Scientist: The target is a Cytophagales protein annotated as a twin-arginine translocation pathway signal. Its site combines helices and neighbouring loops, and our minibinder has 71 residues.

Target: MAGALGGLVSLPAWANGWTTETVQSTRTILSQGQTDLLADFVETIIPATDTPGAKALNVHQFVQKMVADCYPKAVQENFQKGIDSLDGLAKSAYGKSFTEGDTTQRIALLTQLSKSSDSAQKDFYSLVKGLTVRGYTTSEYVMTNLTHYQFIPGHYYGCVPVPQKAVSQTK

Starting design: SYHLSEEEREKIIEFAAKHFAKNYGRNEEALKKRFKQFSDEKLYYLKKFVEASIEGDLDKILYYVKKIAVA

The predicted pose of the binder on its target:
Amino acid sequence: MAGALGGLVSLPAWANGWTTETVQSTRTILSQGQTDLLADFVETIIPATDTPGAKALNVHQFVQKMVADCYPKAVQENFQKGIDSLDGLAKSAYGKSFTEGDTTQRIALLTQLSKSSDSAQKDFYSLVKGLTVRGYTTSEYVMTNLTHYQFIPGHYYGCVPVPQKAVSQTK
Amino acid sequence: SYHLSEEEREKIIEFAAKHFAKNYGRNEEALKKRFKQFSDEKLYYLKKFVEASIEGDLDKILYYVKKIAVA
């Protein structure tokens, strides 16, 4: 598996210029508590500044939908377990859930995951960060501000794995 | 600040339009027309965004997409 679980698939057609309506789905693989944690995870990666943060743009819903629609069960399971594991680490480190931590505490835990010797934790972090960046940059808000062009959605259901490149991995 | 020759502008526009057409399924010629309306500063950041995207450098991708948005 290229870059382990950190590899990204090609974007499906719904993902180009996606909106909140696009990613609203009755099919979710997360509980509400897991979804709330994911929202704060993505906001920690891309916080609000003079531009919106990832949470305000619903990037957590994009991440969940991509994992549900475009990744195999093993990746879906590692994603769900990673969320629960992160909450467990937060309780161990500062006595509260991840979402109850301040920005410094959240950054510290995500940095810990990014450097973890546990490949499941590292892959979980890499998957969520990669999808967070991709979701943010392909959202309708960003695409409108990036190119100033009118997006016309295509009808495309192909989710294909990203081919392994000259190894971005050993990074 | 930013100054691009006409040749530099044309190279960036072609480079970026091919990237967006390939990766976002948009019409390449329409993108070129749109990018020709960009200032030198926006085109510079657009170039850097596309380069970061090819390299897979997530931090640079985020940095330059925000620079384009506010330029």

How are the replacements judged?

Colleague: The structures and binding outcomes are all computed, not measured. Each trial is compared with the working design, the best so far.

Scientist: What does Phe49Val do? In the binder's third helix, Phe49 rests against target Leu146.

Colleague: It is predicted to diminish binding. No reliable bound arrangement emerges, but valine may be too short to reach that leucine.

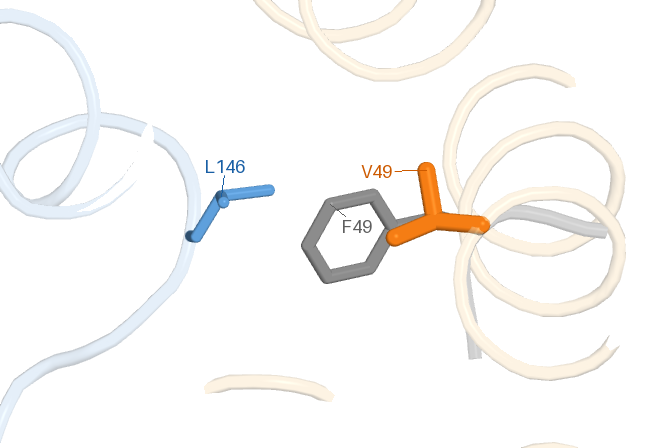
Phe49Val beside target Leu146, with the old side chain gray, the new one orange and the target blue. These views use one predicted model apiece and draw its polar contacts as dashes; the description keeps to bonds found in a majority of the models.

Scientist: And Ser53Glu, in the same helix? The serine makes no consistent target contact.

Colleague: That is predicted to boost binding greatly, and it joins the working design. Glu53 forms a salt bridge with target Arg134, so its added reach and negative charge probably help. Binder Tyr24 also gains a backbone hydrogen bond to target Asn16, and binder Val65 meets target Tyr136.

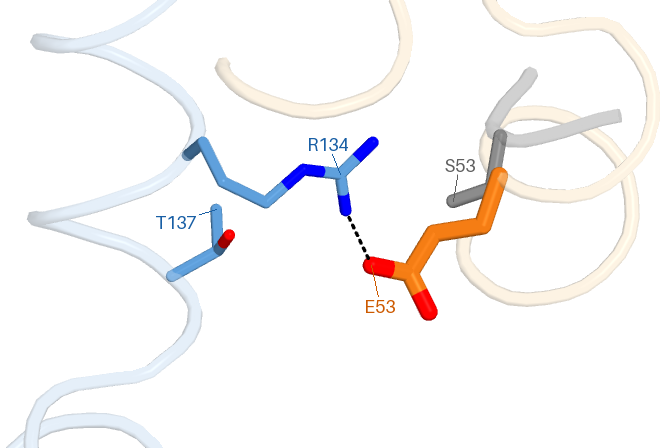
Ser53Glu with target Arg134 and Thr137.

Scientist: Binder loop residue Arg26 hydrogen-bonds to target Asn16. What about Arg26Lys?

Colleague: The replacement is predicted to diminish binding. Lysine still touches Asn16 but loses the hydrogen bond, suggesting that arginine's geometry offers something charge alone does not.

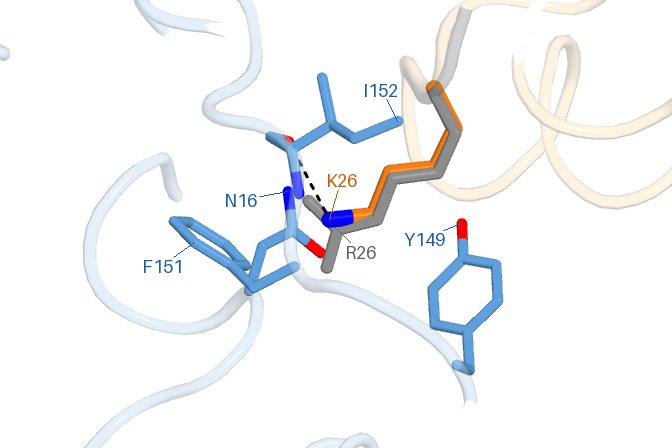
Arg26Lys near target Asn16 and Tyr149, with the old binder overlaid on the new pose.

Scientist: In the binder's fourth helix, Val65 lies against target Tyr136 and Thr137. How does Val65Glu fare?

Colleague: It is predicted to diminish binding sharply. The variant cannot be placed reliably, plausibly because burying a charge without a partner is costly.

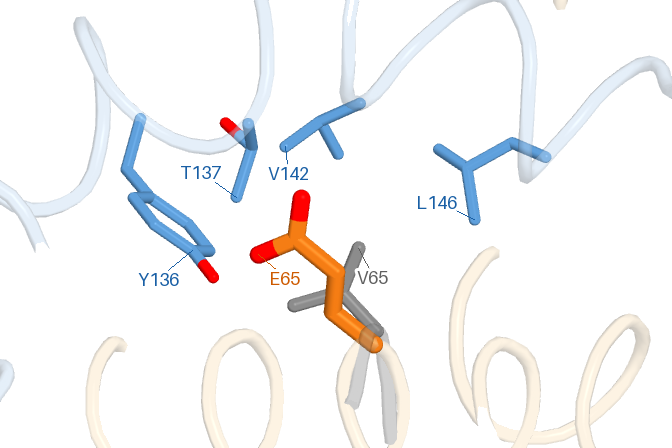
Val65Glu overlaid on the earlier pose, with target Tyr136, Thr137, Val142 and Leu146.

Scientist: What of Leu58Lys, in that helix too, where leucine touches target Val133?

Colleague: This is predicted to diminish binding greatly. Lysine contacts target Lys129, Gly130 and Val133, and binder Glu53 reaches target Leu8. The extra contacts probably cannot offset putting a positive charge beside Lys129 and the nonpolar Val133.

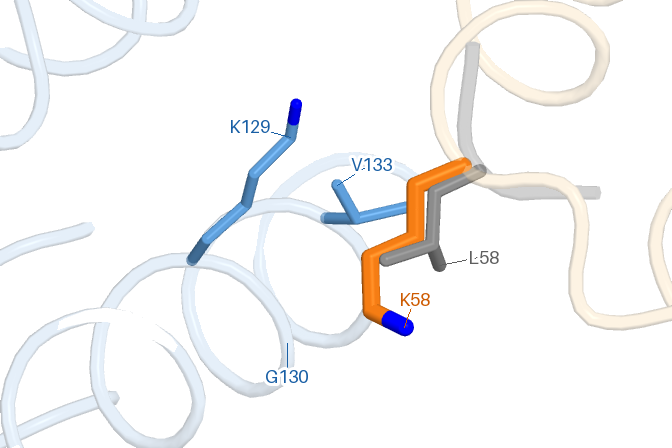
Leu58Lys with target Lys129, Gly130 and Val133.

Scientist: Tyr24, in the binder's first helix, contacts target Leu11, Thr138 and Met143, besides its backbone bond to Asn16. What happens with Tyr24Ser?

Colleague: The prediction is diminished binding. Serine only grazes Asn16, and the loss of the ring's broad packing surface is the likely cause.

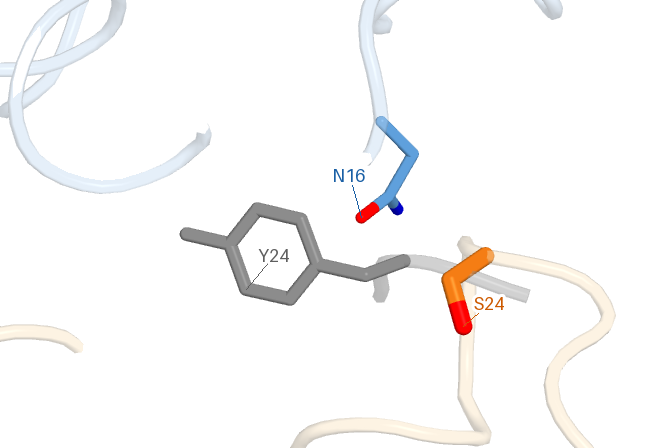
Tyr24Ser near target Asn16, with the old binder overlaid on the new pose.

Scientist: And Leu62Ile? This fourth-helix leucine sits against target Ile46.

Colleague: It is predicted to boost binding and is carried forward. Isoleucine touches both Ile46 and Val133 on the target, although binder Phe38 loses contact with target Thr147. Branching nearer the backbone may fit this hydrophobic patch better.

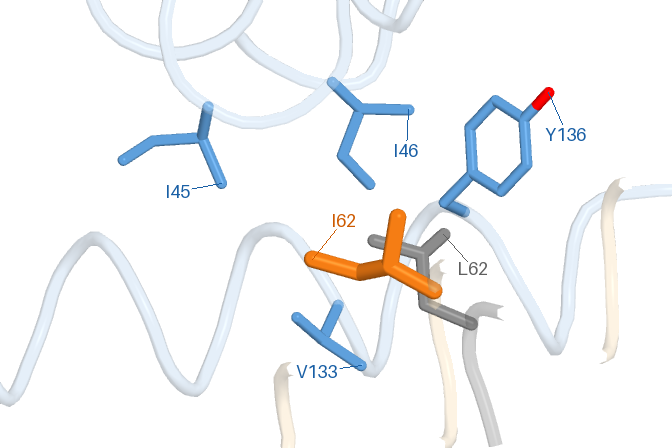
Leu62Ile with target Ile45, Ile46, Val133 and Tyr136.

Scientist: Further along, binder Ile68 leans on target Leu146. What does Ile68Ala do?

Colleague: A large boost in binding is predicted, so the working design takes it. Alanine just brushes target Asn145 and Leu146. Meanwhile, binder Phe38 regains target Thr147, binder Lys42 hydrogen-bonds to the backbone of target Asn145, and binder Lys66 meets target Tyr136. A smaller side chain may let the surrounding surfaces settle together.

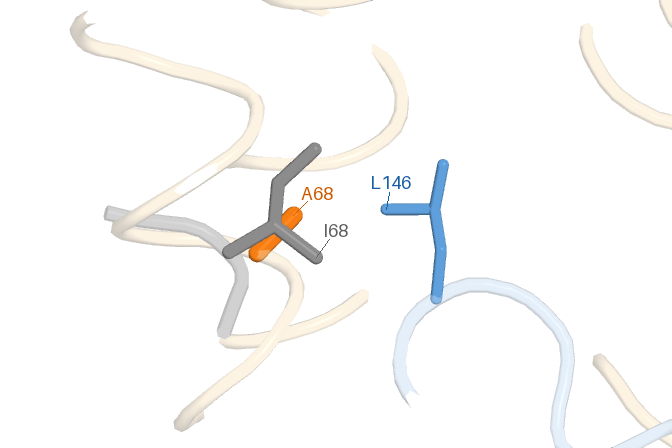
Ile68Ala beside target Leu146.

Scientist: Asp59, in the binder's fourth helix, forms a salt bridge with target Lys129. How about Asp59Arg?

Colleague: Reversing the charge is predicted to diminish binding. Arginine finds no lasting partner, the binder shifts, and its Leu31 meets target Tyr149. Trading attraction to Lys129 for repulsion probably accounts for the result.

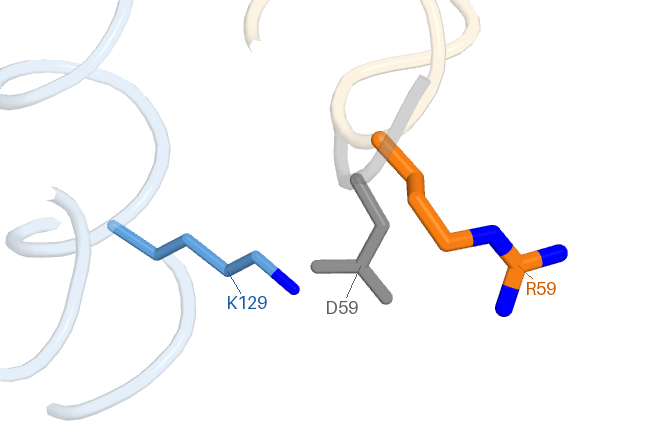
Asp59Arg beside target Lys129.

Scientist: Binder loop residue Phe38 covers target Leu146, Thr147 and His148. What follows from Phe38Thr?

Colleague: Predicted binding is about the same, so Phe38 stays. Threonine makes no consistent contact, while binder Arg34 picks up target Tyr149, which might compensate.

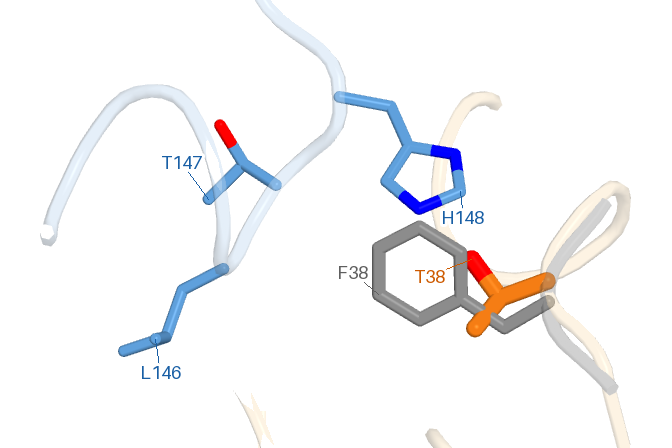
Phe38Thr with target Leu146, Thr147 and His148.

Scientist: What about Arg26Lys in this working design? Here the arginine only skims target Asn16, Gly17 and Met143.

Colleague: It leaves predicted binding essentially unchanged and is not kept. Lysine rests on target Tyr149. Arginine now has no hydrogen bond to lose, which may explain the difference from the earlier trial.

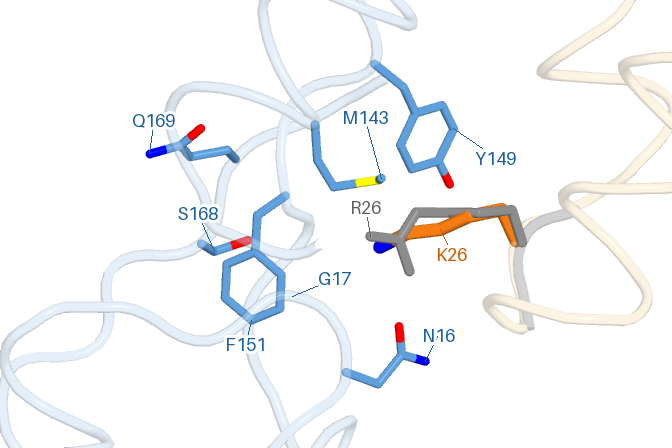
Arg26Lys with target residues including Asn16, Gly17, Met143 and Tyr149.

Scientist: Near the binder's C-terminus, Val70 touches target Asp50. And Val70Ser?

Colleague: Little change in binding is predicted, and valine remains. Serine hydrogen-bonds to Asp50, and binder Lys66 to the backbone of target Thr51. Target Thr147 exchanges binder Phe35 and Phe38 for Arg34, while binder Val65 moves from target Leu146 to Val142. The gains and losses may cancel.

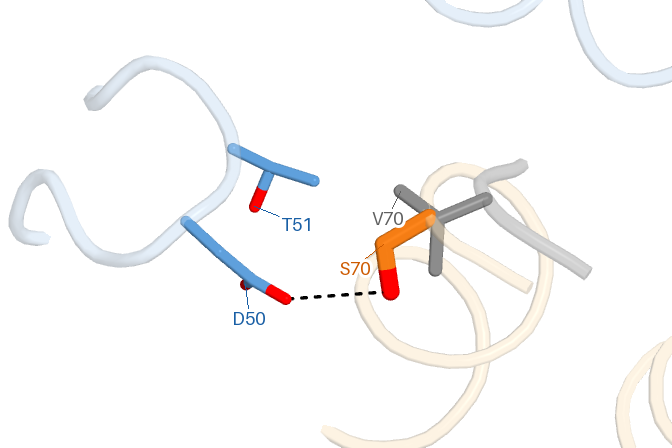
Val70Ser with target Asp50 and Thr51.

Scientist: Back at the binder ring lying on target Leu146, Thr147 and His148, what does Phe38Tyr do?

Colleague: Binding is predicted to hold steady, and the working design keeps phenylalanine. Tyrosine contacts Leu146 and His148, hydrogen-bonding to His148 and the Leu146 backbone. Those bonds may merely replace bonds to water.

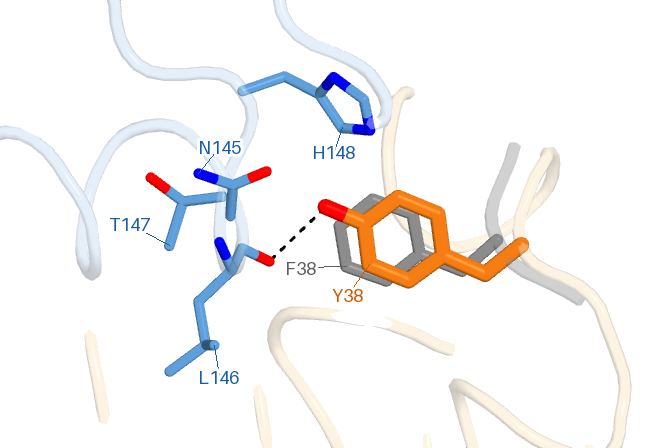
Phe38Tyr with target Asn145, Leu146, Thr147 and His148.

Scientist: In the binder's first helix, Phe20 meets target Met143, Leu146 and Thr147. How does Phe20Tyr compare?

Colleague: It is roughly neutral for predicted binding and is not adopted. Tyrosine keeps Met143 and Thr147 but loses Leu146, and binder Val65 trades target Leu146 for Val142. The shared ring probably preserves enough packing.

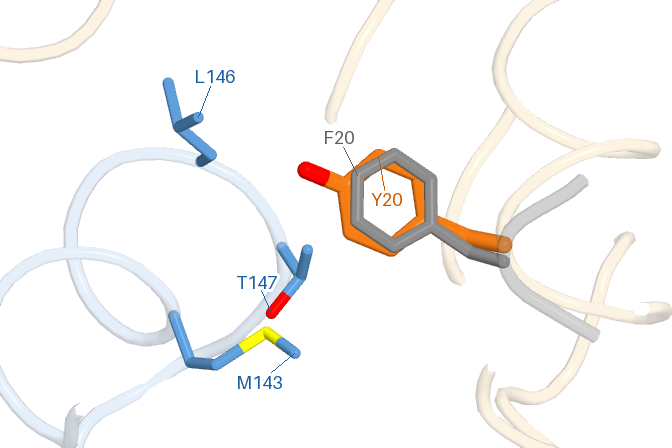
Phe20Tyr with target Met143, Leu146 and Thr147.

Scientist: And Ala68Leu, where the alanine lightly contacts target Asn145 and Leu146?

Colleague: That is predicted to diminish binding. Leucine presses against Leu146, binder Val65 shifts from there to target Val142, and binder Phe35 and Phe38 lose target Thr147, though binder Arg26 hydrogen-bonds to target Asn16. As with isoleucine, bulk here seems to hold neighbouring surfaces apart.

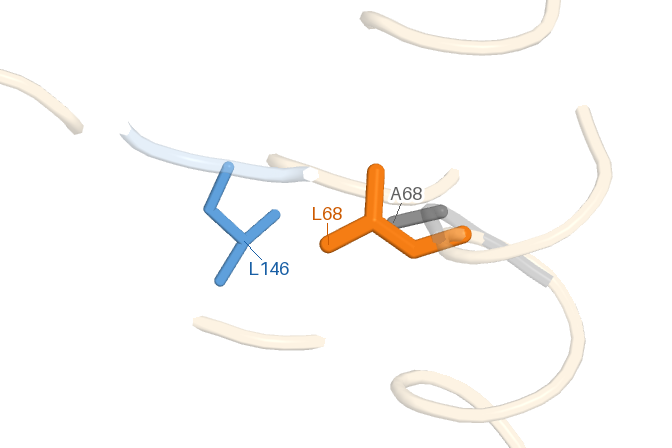
Ala68Leu beside target Leu146.

Scientist: Which design ranks best overall?

Colleague: The one carrying Ser53Glu/Leu62Ile/Ile68Ala, a combination predicted to boost binding greatly over the start.

Its sequence: SYHLSEEEREKIIEFAAKHFAKNYGRNEEALKKRFKQFSDEKLYYLKKFVEAEIEGDLDKIIYYVKKAAVA

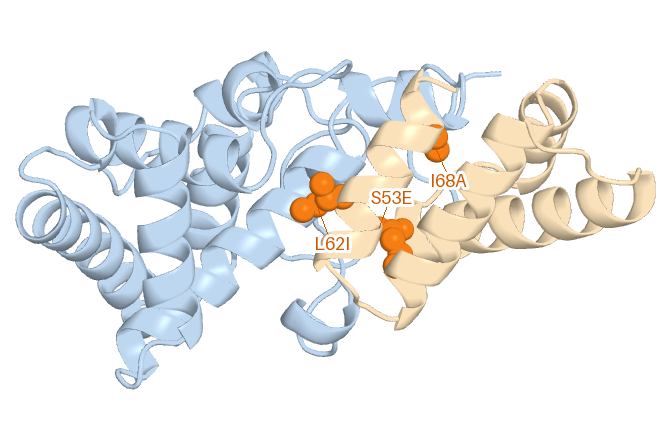
The whole complex, with the target pale blue, the binder pale orange and the Ser53Glu/Leu62Ile/Ile68Ala side chains as orange spheres.

Scientist: So what does this target want from a binder?

Colleague: The predictions favor a hydrophobic face, binder Leu58, Ile61, Ile62 and Val65, against target Ile46, Val133, Tyr136 and Thr137. They also favor aromatic rings at binder positions 20, 24 and 49, around target Thr138, Met143 and Leu146, and a small residue at binder position 68.

Acidic side chains are preferred at binder position 59, facing target Lys129, and at 53, although the salt bridge to target Arg134 is not among the best design's steady contacts. Binder Lys42 and Lys66 supply hydrogen bonds, but no trial tests them. Binder positions 38 and 70 tolerate the alternatives tried, while the preference at 26 depends on context.

On the binder, the predictions argue against lysine at 58, glutamate at 65, a positive charge at 59, small side chains at 24 or 49, and bulk at 68.